The binder covers a largely hydrophobic surface on a DUF2490 domain-containing protein from Flavobacteriales, formed by an N-terminal helix with lysines at one end and by neighbouring strands and loops.

Target sequence: MFETKNKIIKKFSTFYLILLFTSISLYAQEIEHNAWNATFFDLSLSSSETIRPDYIRLELHNRTKSFYNINDQILIRPAYNLKINEYSNISIGYTYISTNQNQGRINENNFWQQYNFSIPVKKIKYFGWIRLEQRWIKKPITSDNKFYSLKYNREYNTRIRFRAGFEFPLVDNVTKDLNFIVFNEVFMILESIYPYNFNQNWTFFGFKKRLNSKAVLLSGFQRNSIFRGGDYLHKNIWSSILFYKI

Starting design, a 91-residue minibinder with three helices: SMEDKLQQLTLEGMAEIFRIRADKSLSEHQQDLAVAKVALRGLQAMKKATADASEDGMDDLDLAFKRLLLSFFTQQIPNARAAVKKLEAQQ

The predicted pose of the binder on its target:
Amino acid sequence: MFETKNKIIKKFSTFYLILLFTSISLYAQEIEHNAWNATFFDLSLSSSETIRPDYIRLELHNRTKSFYNINDQILIRPAYNLKINEYSNISIGYTYISTNQNQGRINENNFWQQYNFSIPVKKIKYFGWIRLEQRWIKKPITSDNKFYSLKYNREYNTRIRFRAGFEFPLVDNVTKDLNFIVFNEVFMILESIYPYNFNQNWTFFGFKKRLNSKAVLLSGFQRNSIFRGGDYLHKNIWSSILFYKI
Amino acid sequence: SMEDKLQQLTLEGMAEIFRIRADKSLSEHQQDLAVAKVALRGLQAMKKATADASEDGMDDLDLAFKRLLLSFFTQQIPNARAAVKKLEAQQ
């Protein structure tokens, strides 16, 4: 039993280091400085006495660039979550994404399935997920015609995401009032036109602060590296997420 | 073990990247190119170490992890190679 848990932690740590290596080695000619703000609402569907509790999470995201000056993206993400055992749960969900572009908005409808894990070992929580996404993307067409905003390309792809991270307390108290969090996440599009399936990499570090019995604030810095079919874009993001338990 | 060798290769690669970024005798472009080369060689070495790991004594979790890593490195190496070629063309 201890040997199996140690094997999992070692593999997790190895994968995290590999992701971090790839993250710090990426090159980009364009860099943005952005702010992301989100609120997550959790509604429990189970009584406190069930051994496999379930809940609905609704995520609302407002993402801006030039810090807070320019709207970039709005996301709405409802999901159903079911705890399988003490270390894992399954999620299914939907995401609507609207992205502001010079020529119009890119709209995405995204259905996804996720396996989540969270393994506490002493003071450290090792967490992550694997998410599979089915994405329907509607983009304005750029053409010689001045009315290209009236025509759209429709794209479908399947994307897989791997997140690995850890969380540990900075304050030694019962409620874990302040925790440090880091994670890395890689995004790969399975139907890539190129032999290179890489889509994005995210690196985050920040702090999770319990505000009260129902509210937790996560705030920190995130670097997104986004492949754009020939070059990379880095986004330097000041990110804040309010978790609220209804 | 495969994990020990991969951790060693990863830490060596990150240390080399930090040395390159601290070297003020290099221009920003020279640093970018050198880092891209470290990335390519590092991914190639990690792929080889993963492929060379003996499957004797591996359980299902070990084999799944090996296959995940091989898939990941195989997909990342072309991206790293393209980055090197792009930076060389910009010299």

Structures and outcomes alike are computed, and no effect on binding has been measured. Each mutant is compared with the reference, the best design so far, whose changes it inherits.

## Mutant 1: F72V and Q90W

F72V with Q90W scores below the reference. In helix 3, binder F72 rests against target I18, L19 and T22, whereas valine only grazes target F15 and T203, probably leaving this patch underfilled. Binder Q90 brushes target Y27 and Q29, and tryptophan finds no lasting partner, so either change may contribute.

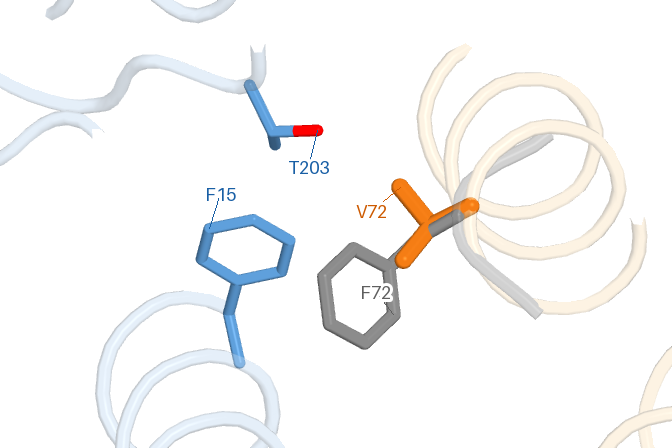
F72V near target F15 and T203, with the old binder superposed on the new pose (old side chain gray, new orange, target residues blue). The close-ups each come from a single predicted structure, whose polar contacts are dashed; the discussion ignores those that don't recur across predictions.

## Mutant 2: A82M

A82M scores level with the reference and is not kept. The helix 3 alanine has no stable contact, while methionine reaches target Y196 and G230. Touching these loops apparently adds little.

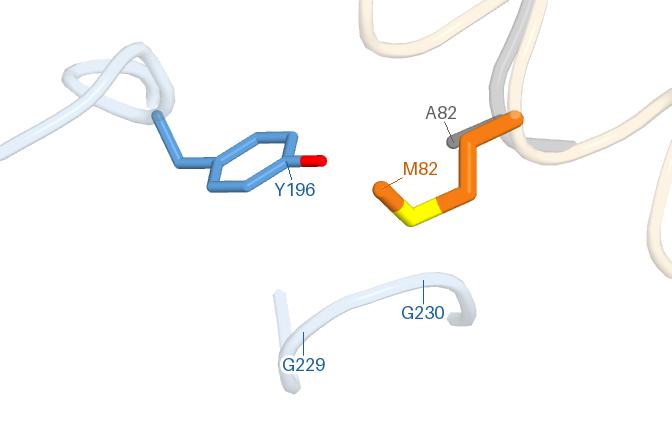
A82M with target Y196, G229 and G230.

## Mutant 3: L6F and L87D

Together, L6F and L87D score below the reference. In helix 1, phenylalanine retains leucine's contact with target T14 and adds I18. In helix 3, aspartate gives up leucine's contact with target Y27, which also parts from binder D32. Uncovering that ring may outweigh the added packing.

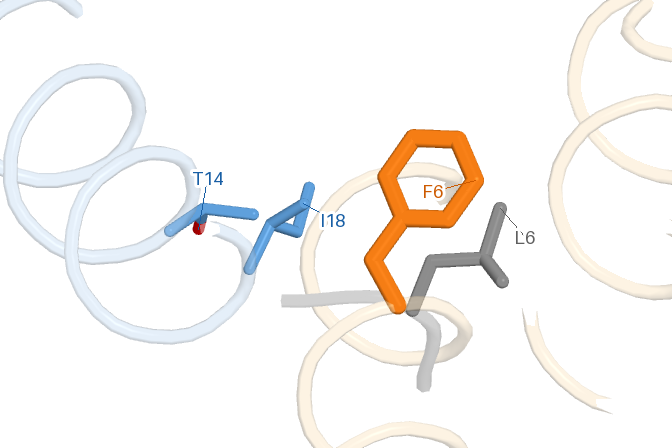
L6F beside target T14 and I18.

## Mutant 4: F65Y

F65Y leaves the score essentially unchanged. The helix 3 phenylalanine lies across target K11, T14 and F15. Tyrosine keeps only K11 but hydrogen-bonds to its backbone, which may offset the lost packing.

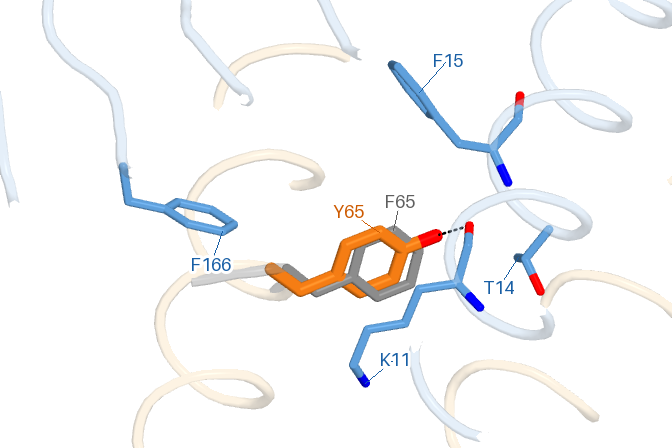
F65Y, superposed, with target K11, T14, F15 and F166.

## Mutant 5: F18L

The F18L mutant scores on a par with the reference. Binder F18, in helix 1, only skims target I24, and leucine makes no persistent contact, so there seems little to lose.

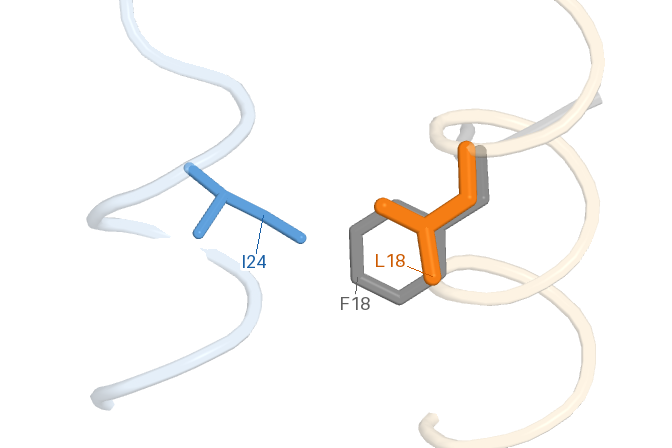
F18L near target I24.

## Mutant 6: A39I and L68K

Combining A39I and L68K gives a score far below the reference. In helix 2, isoleucine firms up alanine's marginal contacts with target F21 and S25. In helix 3, lysine loses leucine's packing against target F162, and the binder shifts. A charge facing an aromatic patch is a plausible cause, although the changes are not separated.

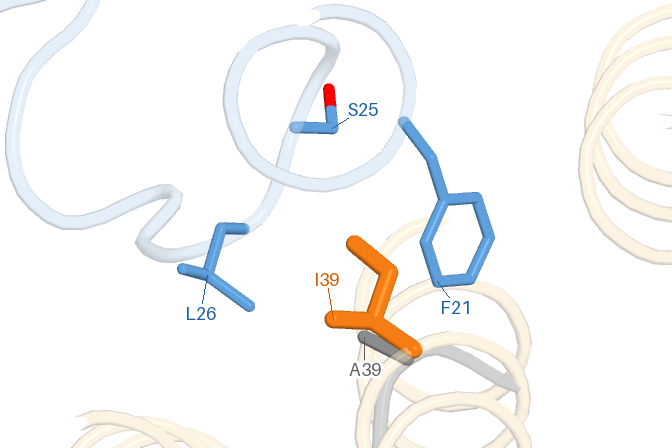
A39I, superposed, with target F21, S25 and L26.

## Mutant 7: A39Q and Q76M

A39Q with Q76M scores above the reference, and both changes are carried forward. Glutamine 39 packs against target S25, which alanine hardly reaches, and hydrogen-bonds to it. In helix 3, methionine 76 keeps the contact with target F198 and adds T22. A polar partner for serine and a nonpolar one for phenylalanine both make chemical sense, but neither can be credited alone.

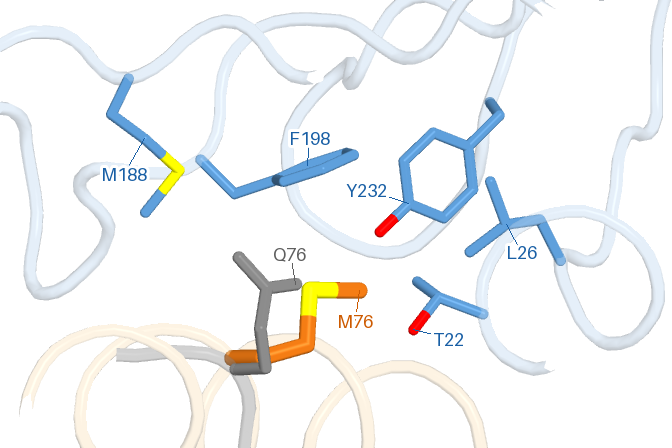
Q76M among target T22, L26, M188, F198 and Y232.

## Mutant 8: D32E and N79F

D32E plus N79F scores far below the new reference. In helix 2, the longer glutamate loosens aspartate's contact with target Y27. In helix 3, phenylalanine keeps asparagine's partners, target Y196 and F227, and adds F198. These modest differences do not explain so large a drop.

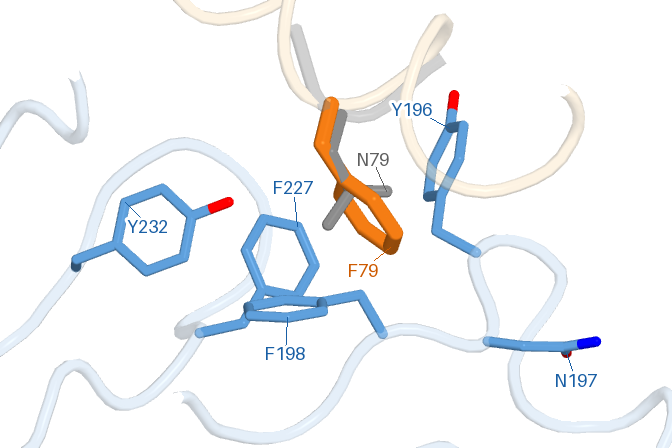
N79F with target Y196, N197, F198, F227 and Y232.

## Mutant 9: E3D and N79F

Paired with E3D, N79F again scores far below the reference. The shorter acid in helix 1 keeps its salt bridge to target K11 but stops packing against K11 and T14. The binder shifts, and position 79 trades target Y196 and F227 for F198, N201 and Y232. Lost reach, an awkward ring or both may be responsible.

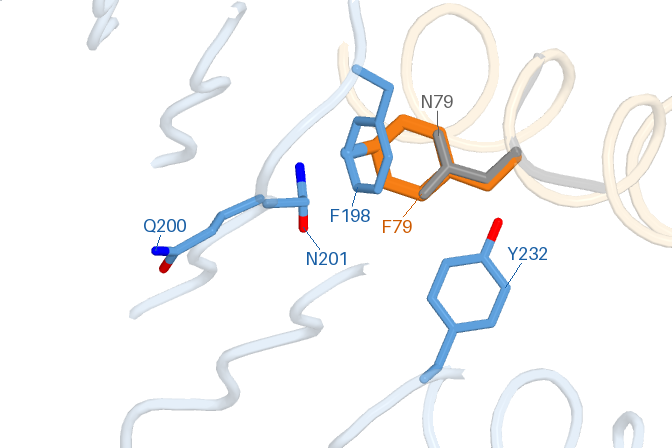
N79F, superposed, with target F198, Q200, N201 and Y232.

## Mutant 10: L6V

L6V scores far below the reference. Valine touches target T14, as leucine does, and also I18, but the binder moves. Binder Q39 loses its hydrogen bond to target S25, binder V35 leaves that serine, and binder M76 leaves target F198. The cost therefore seems to arise away from the change.

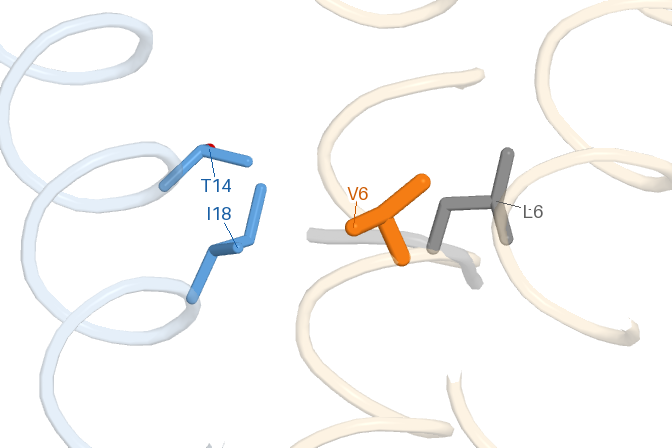
L6V beside target T14 and I18.

## Mutant 11: Q7E and D32L

With Q7E and D32L, the design scores below the reference. In helix 1, glutamate preserves the hydrogen bond to target T14 and gains a salt bridge to K10, but leaves L17. Leucine 32 meets target Y27 as aspartate does. Binder S1 loses its hydrogen bond to target K10, so the new ion pair may merely replace existing interactions.

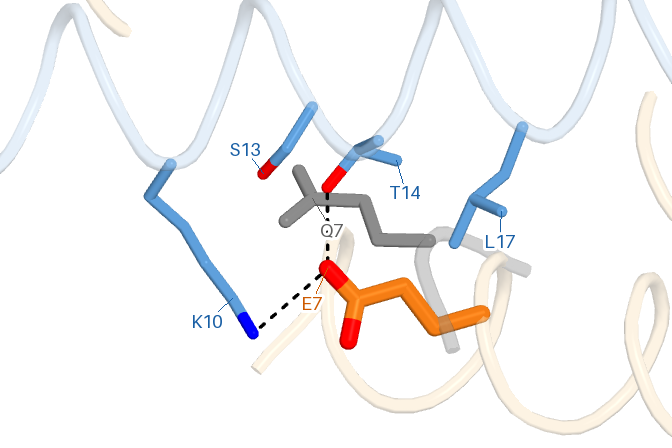
Q7E with target K10, S13, T14 and L17.

## Mutant 12: L61H and Q75R

L61H and Q75R, both in helix 3, together score far below the reference. Leucine 61 lies against target K11, whose long aliphatic stem suits a nonpolar neighbour, while histidine scarcely reaches it. Arginine 75 retains glutamine's contacts with target M188 and N197 but brings a charge without gaining a salt bridge. Either could be costly.

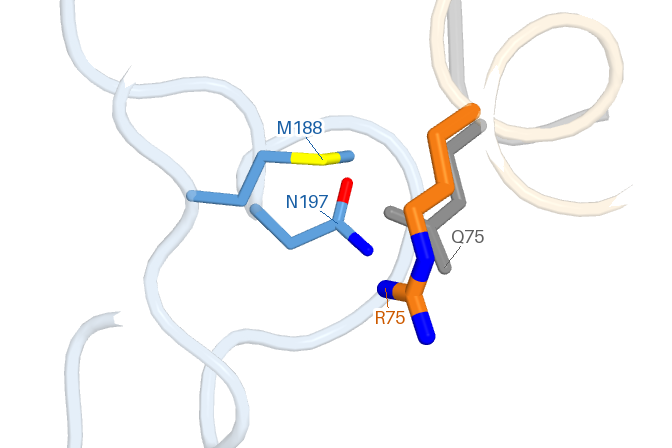
Q75R next to target M188 and N197.

## Mutant 13: N79I and K86L

N79I with K86L roughly ties with the reference, and neither is kept. Isoleucine 79 extends asparagine's contacts with target Y196 and F227 to F198 and Y232. Further along helix 3, leucine 86 exchanges lysine's hydrogen bond to target Q29 and salt bridge to D231 for packing against Y27 and Q29. Nonpolar gains may balance polar losses.

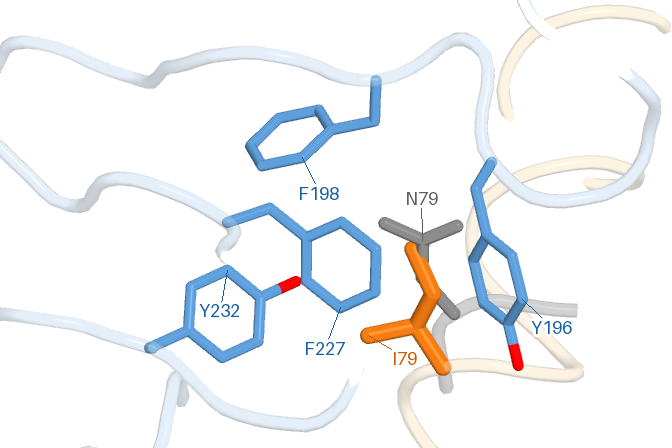
N79I among target Y196, F198, F227 and Y232.

## Mutant 14: F18W

F18W drops the score far below the reference. Tryptophan loses phenylalanine's faint contact with target I24, but so does the tolerated leucine, so local contacts do not explain the result. The larger ring may act indirectly, since binder Q39 loses its hydrogen bond to target S25 and binder N79 leaves target Y196.

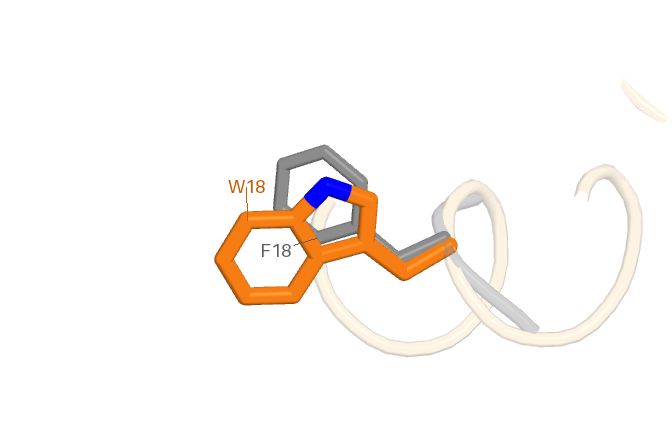
F18W, superposed, with no target residue close enough to draw.

## Mutant 15: E3D and L43M

The E3D and L43M pair scores far below the reference. Aspartate again keeps the salt bridge to target K11 while losing packing against K11 and T14. In helix 2, methionine meets target T22 in place of leucine's partner F21, and binder I17 and V35 leave target S25. Glutamate's length may matter, although E3D is never tested alone.

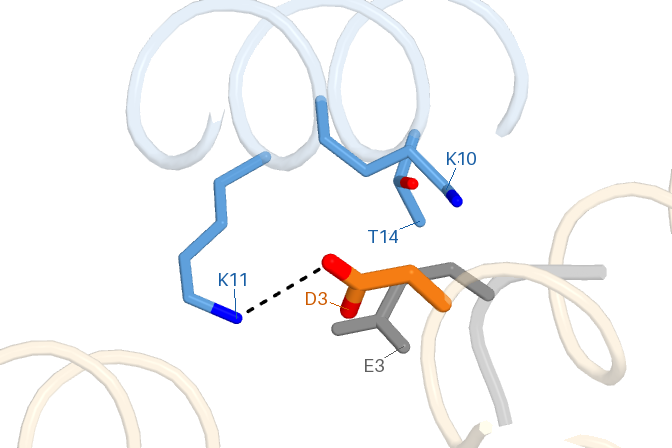
E3D with target K10, K11 and T14.

## Mutant 16: F72Y

F72Y scores above the reference and is carried forward. Tyrosine preserves phenylalanine's packing against target I18 and L19, adds V186, M188 and F198, and hydrogen-bonds to T22. A ring tipped with a hydroxyl appears well matched to a hydrophobic site containing a threonine.

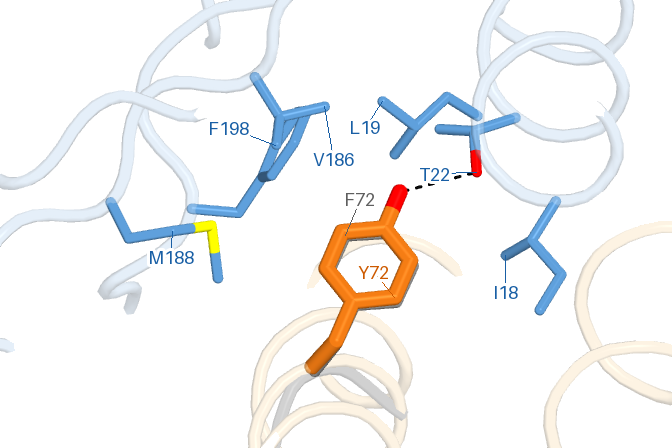
F72Y among target I18, L19, T22, V186, M188 and F198.

## Mutant 17: L6V and L43N

L6V with L43N scores above the reference, and both are kept. Valine again adds target I18 to T14, while position 43 only grazes target F21 before and after. Elsewhere, binder F18, V38 and L69 gain contacts with target I24, F21 and I18, respectively, although binder Q39 loses its hydrogen bond. Since L6V alone scores far below an earlier reference, its effect probably depends on binder N43, Y72 or both.

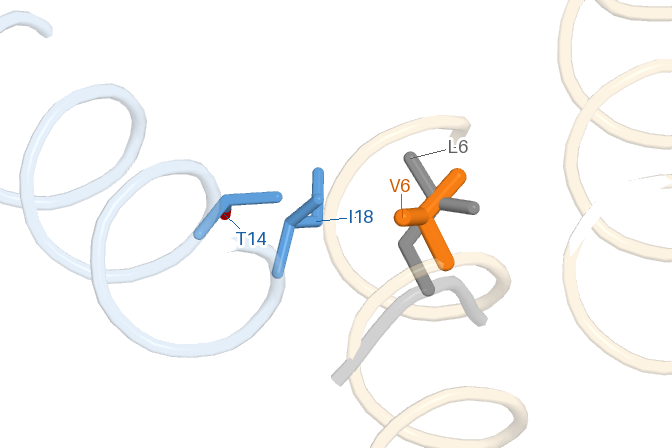
L6V with target T14 and I18.

## The final design and what the target favors

Mutant 17 is the best overall. It carries L6V, A39Q, L43N, F72Y and Q76M, scores far above the starting design, and has a confidently predicted interface.

Final sequence: SMEDKVQQLTLEGMAEIFRIRADKSLSEHQQDLAVAKVQLRGNQAMKKATADASEDGMDDLDLAFKRLLLSYFTQMIPNARAAVKKLEAQQ

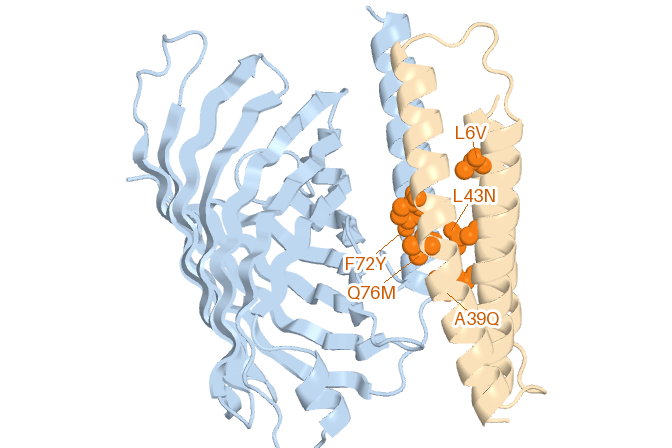
The final complex, with the target pale blue, the binder pale orange and side chains that differ from the start as orange spheres.

The predictions favor a binder that follows the chemistry of the target helix. Acidic side chains at binder positions 3, 4, 59 and 62 pair with target K7, K10 and K11. Nonpolar ones at binder positions 14, 17, 46, 61, 65, 68, 69 and 73 cover the helix and adjoining target F162.

The clearest preference is for tyrosine at binder position 72, where it combines packing with a hydrogen bond to target T22. Binder Q39 and M76 are favored as a pair, facing target S25 and F198. Binder V6 and N43 are favored together only in the background tested.

The predictions disfavor tryptophan at binder position 18 and, without those supporting changes, valine at 6. Less certainly, because the evidence comes from paired changes, they argue against shortening positions 3 or 72, replacing leucines 61, 68 or 87 with polar or charged residues, and placing phenylalanine at 79. Added contacts at one position do not reliably improve predicted binding, especially when the binder shifts and gives up others.